Side-chain recognition between a nanobody and a fungal LYR protein

The target was a Complex 1 LYR protein domain-containing protein from the saccharomyceta group of fungi. Its site combined a helical surface, where Arg43, Arg64 and Arg65 accompanied the nonpolar Phe36, Val61, Met68 and Leu69, with a terminal loop that included Ile74, Lys75, Ile77 and Asn78. All structures and binding effects described here were computed, not measured.

Target sequence: MARLSGLQREVLKLYRQCVRTVKTKPPSAQEHWRKFIRGEFKRYQHLTKKDFGAIEHLIRVGHRRFEMLSDPQIKDING

Starting nanobody: EVQLVESGGGVVQPGGSLRLSCVASRILSSDSLMAWYRQTPGNQRDWLATIFSSGSTLYADSVKGRFTVSRDNAKNTVYLQMNSLRPEDTALYYCRDFDYGYWGQGTLVTVSS

Modelled complex:
Amino acid sequence: MARLSGLQREVLKLYRQCVRTVKTKPPSAQEHWRKFIRGEFKRYQHLTKKDFGAIEHLIRVGHRRFEMLSDPQIKDING
Amino acid sequence: EVQLVESGGGVVQPGGSLRLSCVASRILSSDSLMAWYRQTPGNQRDWLATIFSSGSTLYADSVKGRFTVSRDNAKNTVYLQMNSLRPEDTALYYCRDFDYGYWGQGTLVTVSS
Repeated sequence: MARLSGLQREVLKLYRQCVRTVKTKPPSAQEHWRKFIRGEFKRYQHLTKKDFGAIEHLIRVGHRRFEMLSDPQIKDING
Repeated sequence: EVQLVESGGGVVQPGGSLRLSCVASRILSSDSLMAWYRQTPGNQRDWLATIFSSGSTLYADSVKGRFTVSRDNAKNTVYLQMNSLRPEDTALYYCRDFDYGYWGQGTLVTVSS
């Protein structure tokens, strides 16, 4: 459906925003962030074709998490 | 729709420890992201720590090494273990459910001799 492809584009947009934010982190932390971001998106990627409502919820949650990750106080991530 | 209840606050001497709890009214899913904040009068809420469903954690520089966030999904509970407490840690402590944007009502921690 046309709505699913729009949601897939929104997921890709969110992923790109997260990756761009990594460049604002201290160089020593950047690979930790890339690994974390890739892992988080991989955990959800097999849900993209199952349920439009679930995908919309995850996009909303993702935007809130992106706002937190963009906070200058948040410099590194422990895994 | 989600209610968060913090507890475990109290009065403690400098150098002491406290363990805060945050109980959620619904089951914390493997997807949930929970965070701790604190607030002093006249200031914005300061972020302290975040725990992801994956087990990854984030800490503010001011508490790194002294505070540990953990979670027990079976009990719908997130914890903040606070060690080596200082007078400047005196504040109202909040937990937050990022997935829905909800805040708890807070639990007061007072560090004084």

Residues are numbered sequentially along each chain, not by an antibody scheme. Each mutant carried swaps in the nanobody and was compared with the reference, the best design up to that point.

The Phe52Trp mutant, altered in CDR2, was predicted to be deleterious. Phe52 had rested against the target's Phe36 and Met68, whose flexible sulfur-bearing chain suits an aromatic partner. The mutant had no reliable placement, so the larger indole may have fitted poorly in these surroundings.

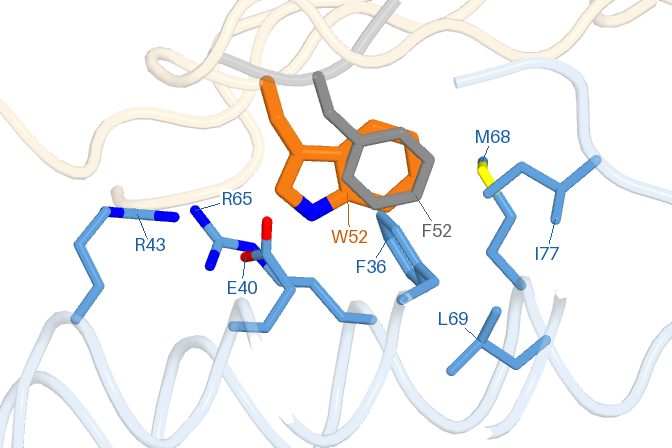
Phe52Trp near the target's Phe36, Met68 and Ile77, with the old side chain gray, the new one orange and target residues blue. The close-ups each come from a single predicted structure, whose polar contacts are dashed; only those that persist from model to model count as bonds in the text.

Ser56Leu, also in CDR2, scored below the reference. The serine had touched the target's Phe36 and Ile77, apparently good neighbors for leucine, yet the model could not dock the mutant with confidence. Polar character may have mattered beside the backbone of the target's loop.

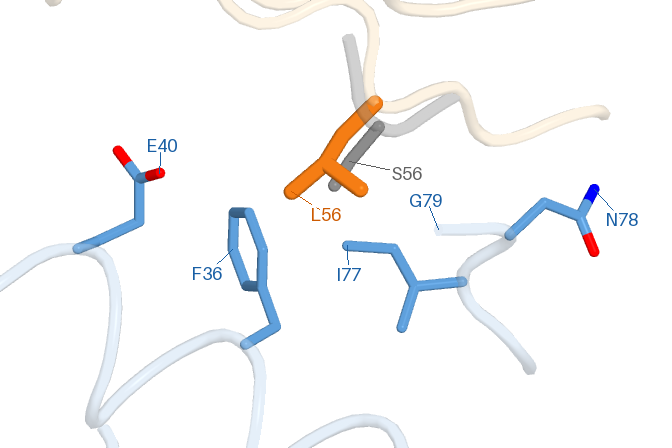
Ser56Leu laid onto the earlier pose, near the target's Phe36, Ile77 and Asn78.

Leu33Val, in CDR1, came out far ahead in the prediction and became the reference. Valine lay against the target's Arg65, as leucine had, and the gains appeared elsewhere. The binder's Asp31 formed a salt bridge with Arg65, though it also approached the like-charged target Glu40, and the binder's Phe98 now reached Arg65 too. The shorter side chain probably let its neighbors close around the arginine.

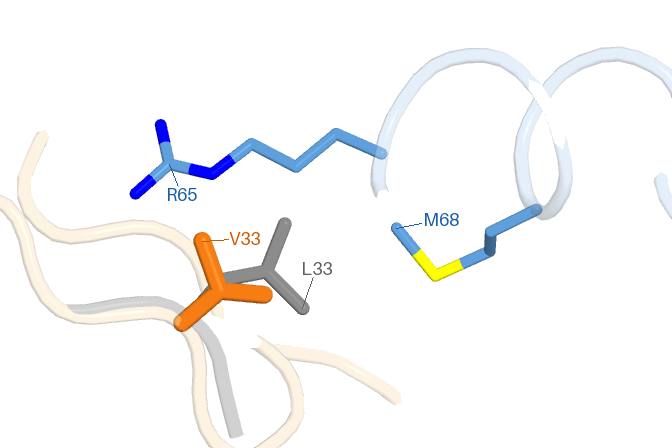
Leu33Val with the target's Arg65 and Met68.

Thr57Tyr in CDR2, together with Phe98Tyr and Asp99Met in CDR3, was computed to be highly unfavorable. Thr57 had made a backbone hydrogen bond to the target's Asn78, Phe98 had covered its Arg64, Arg65 and Met68, and Asp99 had paired with Arg65. No dependable pose remained. Losing the carboxylate was a plausible cause, although the swaps could not be separated.

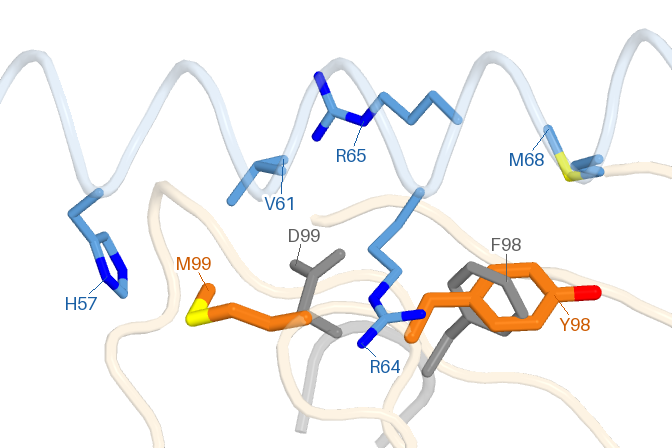
Phe98Tyr and Asp99Met among the target's Val61, Arg64, Arg65 and Met68.

A mutant combining Ser30Val in CDR1, Phe52Ser in CDR2 and Tyr100Leu in CDR3 was much less likely to bind, by the model, and its placement was uncertain. Ser30 had bonded to the target's Arg43 through its backbone, which valine could also do, while Tyr100 had leaned on the target's His57. Removing the ring at position 52 seemed the likeliest harm, since serine offers little nonpolar surface.

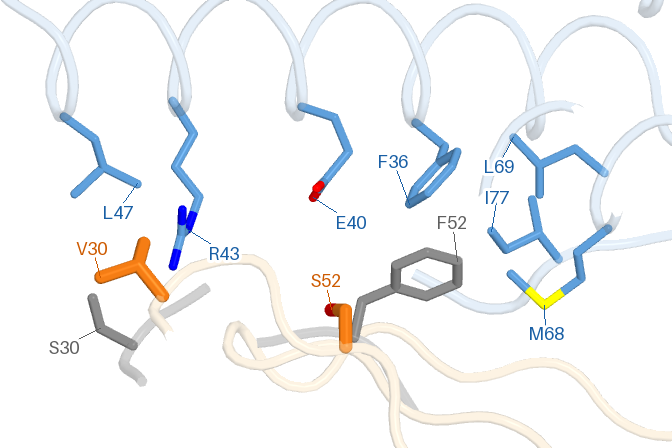
Phe52Ser and Ser30Val laid onto the earlier pose, near the target's Phe36, Arg43 and Met68.

Asp31Asn, Phe52Ile and Ser54Glu together scored far below the reference. Asp31 had formed salt bridges with the target's Arg43 and Arg65, which a neutral amide cannot do. Isoleucine replaced a flat ring with a branched chain, and CDR2 position 54, which had grazed the target's Glu40, acquired the same charge as that residue. Any of these might explain why no convincing complex emerged.

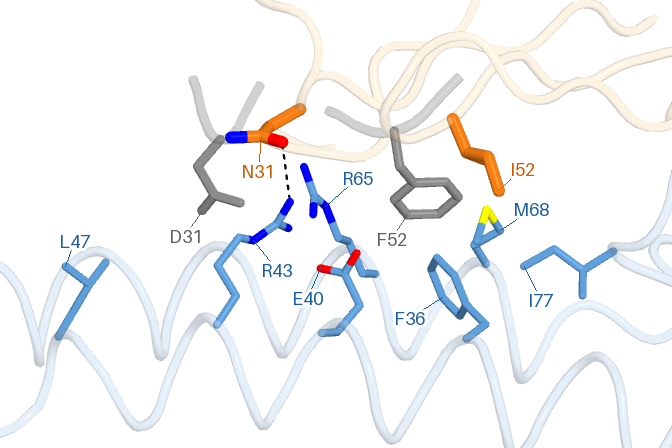
Asp31Asn and Phe52Ile with the target's Phe36, Arg43, Arg65 and Met68.

Ser30Ile was predicted to be neutral and was not retained. The hydrogen bond to the target's Arg43 persisted, as suited a contact made by the binder's backbone.

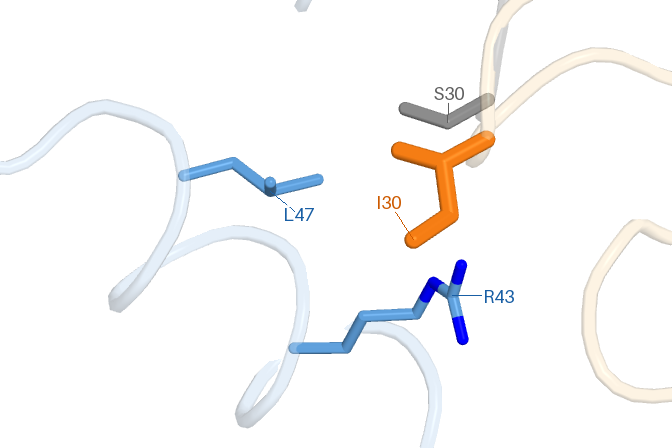
Ser30Ile beside the target's Arg43 and Leu47.

Pairing Ser30Tyr with the CDR2 swap Thr50Asp was predicted to be strongly deleterious, and left the pose unresolved. Thr50 had sat against the target's Met68, where a carboxylate would shed water without gaining a charged partner. That was a reasonable explanation, but the bulky tyrosine could also have contributed.

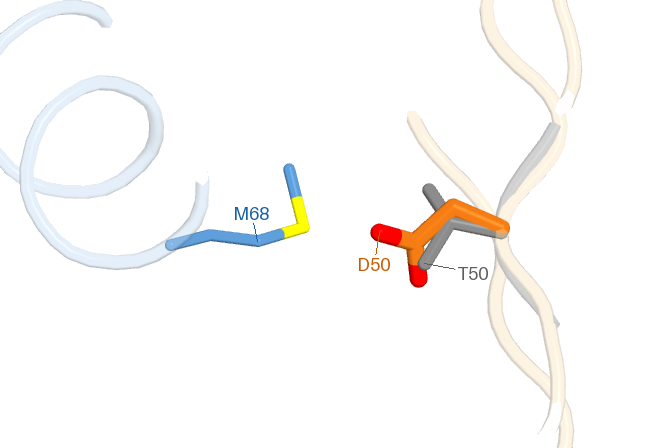
Thr50Asp laid onto the earlier pose, beside the target's Met68.

Asp31Ser with Phe52Asn came out far behind in the prediction, without a trustworthy structure. The swaps removed both the charge facing the target's Arg43 and Arg65 and the ring facing its Phe36 and Met68. Small neutral polar groups presumably could not stand in for these together.

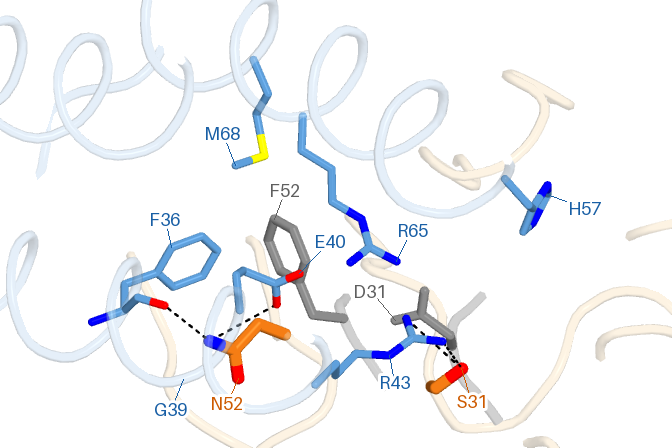
Asp31Ser and Phe52Asn with the target's Phe36, Arg43, Arg65 and Met68.

The combination of Ser54Glu, Ser56Asn and Asp99Asn was computed to be very unfavorable. The nanobody adopted a different pose, in which its Glu54 formed salt bridges with the target's Arg43 and Arg65, while its Asn56 found no lasting partner. Binder position 99 lost its ion pair with Arg65 and its contact with the target's Val61, and simply lay against Arg64. Moving a negative charge may have drawn the binder into a poorer orientation despite the new salt bridges.

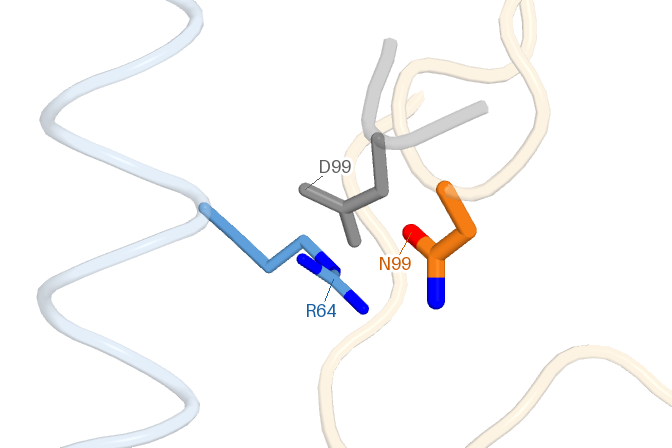
Asp99Asn beside the target's Arg64, with the old binder laid onto the new pose.

Ser56Thr, Leu58Asp and Tyr59Phe, all in CDR2, made binding much less likely by the model, which settled on no clear pose. Leu58 had nestled among the target's Trp33, Met68, Ile74 and Ile77, whereas Tyr59 had only brushed its Asn78. Placing a charge in that hydrophobic cluster was probably the most disruptive of the changes.

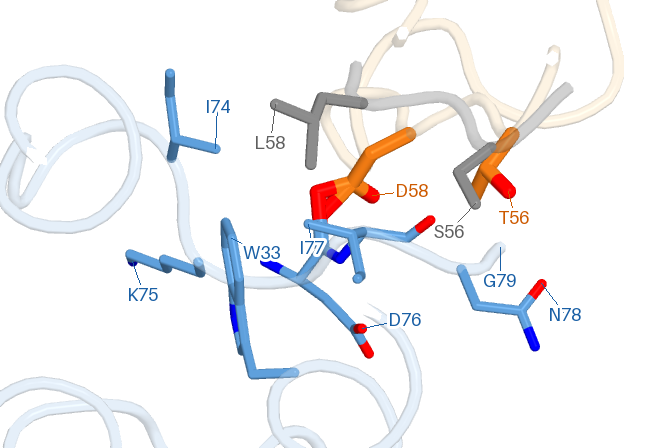
Leu58Asp and Ser56Thr near the target's Trp33, Ile74 and Ile77.

Phe52Leu alone scored far below the reference. Leucine kept the position nonpolar, yet the mutant could not be placed reliably. The target's surface around Phe36 and Met68 thus appeared to need the breadth of an aromatic ring as well as hydrophobicity.

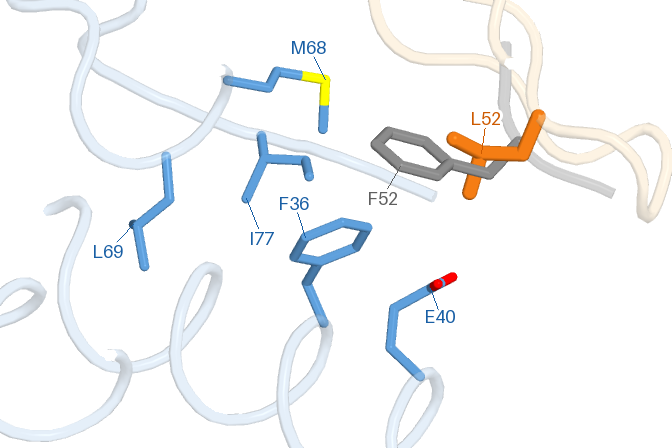
Phe52Leu with the target's Phe36, Met68, Leu69 and Ile77.

Ser32Trp in CDR1, combined with Ser56Asn, was predicted to be beneficial, and both swaps entered the reference. Trp32 made only glancing contact with the target's Arg65, like the serine before it. Asn56 stayed against the target's Phe36 and Ile77 and added a hydrogen bond to the backbone of Asn78. That bond was the visible gain, though neither swap was tested alone, and Asn56 had earlier appeared in an unfavorable combination.

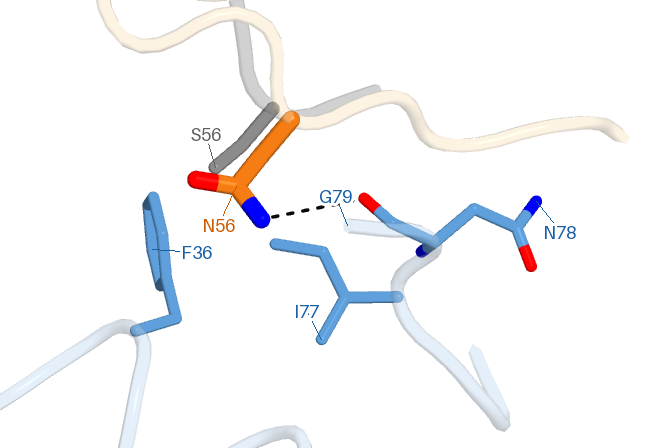
Ser56Asn with the target's Phe36, Ile77, Asn78 and Gly79.

Phe52Trp, Asn56Arg and Phe98Ile together came out ahead in the prediction and were carried forward. The pose shifted, and Trp52 lay on the target's Met68, Leu69 and Ile77 instead of reaching Phe36. Arg56 covered Phe36 and hydrogen-bonded to the backbone of Ile77, while Ile98 kept the phenylalanine's contacts with the target's Arg64, Arg65 and Met68.

With the shift, the binder's framework Trp47 gained the target's Gln73, and its Asp31 moved away from Glu40. The binder's Thr57 lost its bond to Asn78, and its Leu58 left the target's Trp33. Tryptophan at position 52 had been unfavorable on its own in the starting design, so its fit apparently depended on the other changes made by this stage.

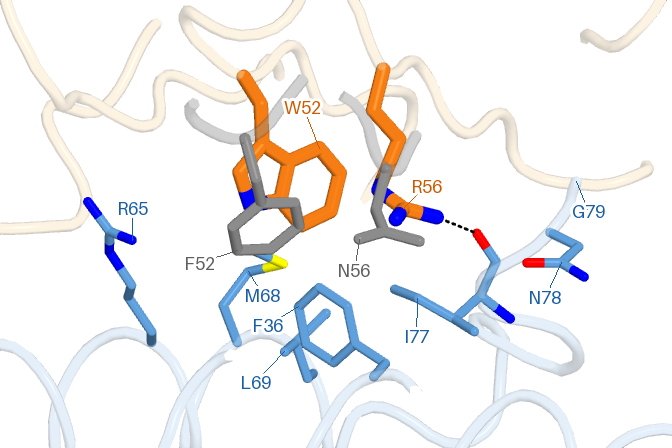
Phe52Trp and Asn56Arg with the target's Phe36, Met68, Leu69 and Ile77.

Asp31Glu, Trp52Met and Leu58Arg were jointly computed to be strongly unfavorable, with no credible docking. Glutamate kept the charge that paired with the target's Arg43 and Arg65 but lengthened its reach. Methionine removed the ring from the patch around the target's Met68, and arginine put a charge where Leu58 had met the target's Ile77. The loss of nonpolar packing was a likely, though unisolated, cause.

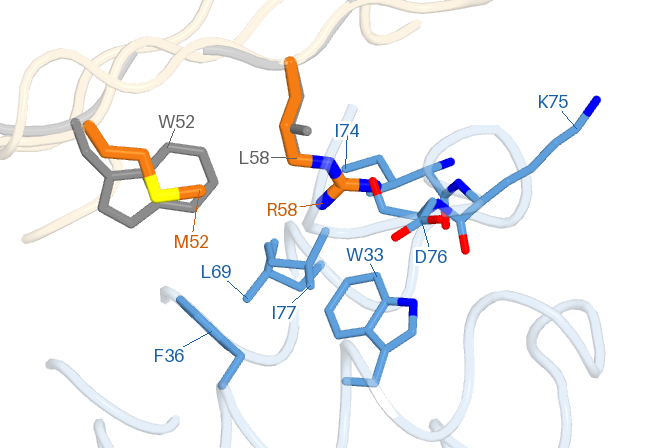
Leu58Arg and Trp52Met laid onto the earlier pose, near the target's Leu69, Ile74 and Ile77.

Tyr100Leu scored level with the reference and was not kept. In this pose the tyrosine only skimmed the target's His57 and Arg64, and leucine still skimmed Arg64, suggesting that little depended on this side chain.

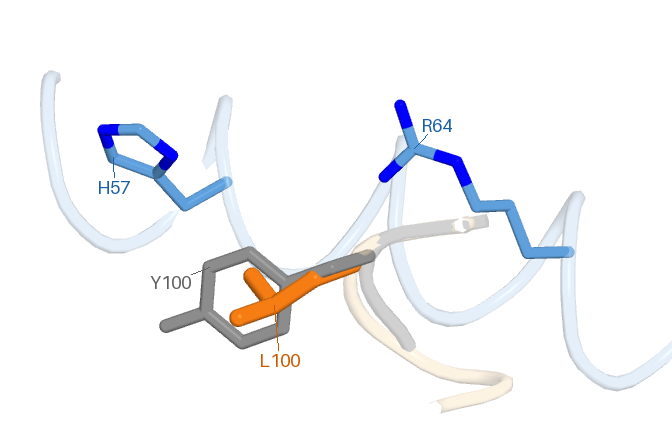
Tyr100Leu near the target's His57 and Arg64.

The best design overall differed from the start by Ser32Trp, Leu33Val, Phe52Trp, Ser56Arg and Phe98Ile. It scored far above the starting nanobody, although its predicted interface was only moderately confident.

Final nanobody: EVQLVESGGGVVQPGGSLRLSCVASRILSSDWVMAWYRQTPGNQRDWLATIWSSGRTLYADSVKGRFTVSRDNAKNTVYLQMNSLRPEDTALYYCRDIDYGYWGQGTLVTVSS

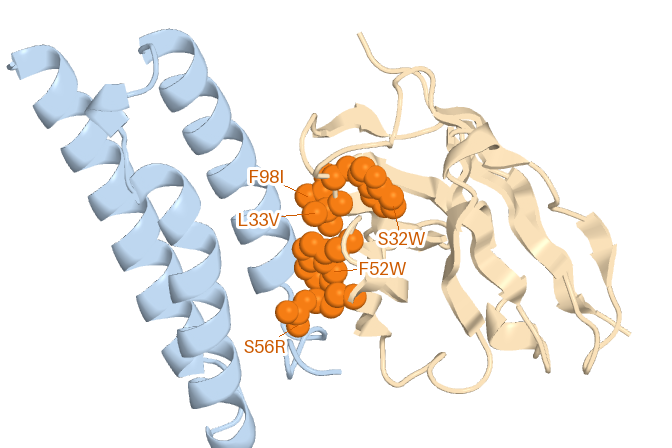
The final complex, with the target pale blue, the binder pale orange and side chains that differ from the start as orange spheres.

On the target's basic surface, the predictions favored aspartates at binder positions 31 and 99, the former pairing with Arg43 and both with Arg65. They also favored a compact valine at 33 and a nonpolar residue at 98 beside Arg65. The target's patch of Met68, Leu69 and Ile77 was best served by an aromatic ring at binder position 52, sized to suit its neighbors, with Thr50 and Leu58 alongside. Binder position 56 did best with a polar side chain able to reach the backbone of the target's loop, while the framework's Trp47 and Asp61 met the target's Ile74 and Lys75. Binder positions 30 and 100 tolerated the single swaps tried. The predictions argued against a nonaromatic residue at 52 and leucine at 56 and, on the weaker evidence of combined swaps, against charges at 50 or 58, glutamate at 54 and replacement of the aspartate at 31 or 99.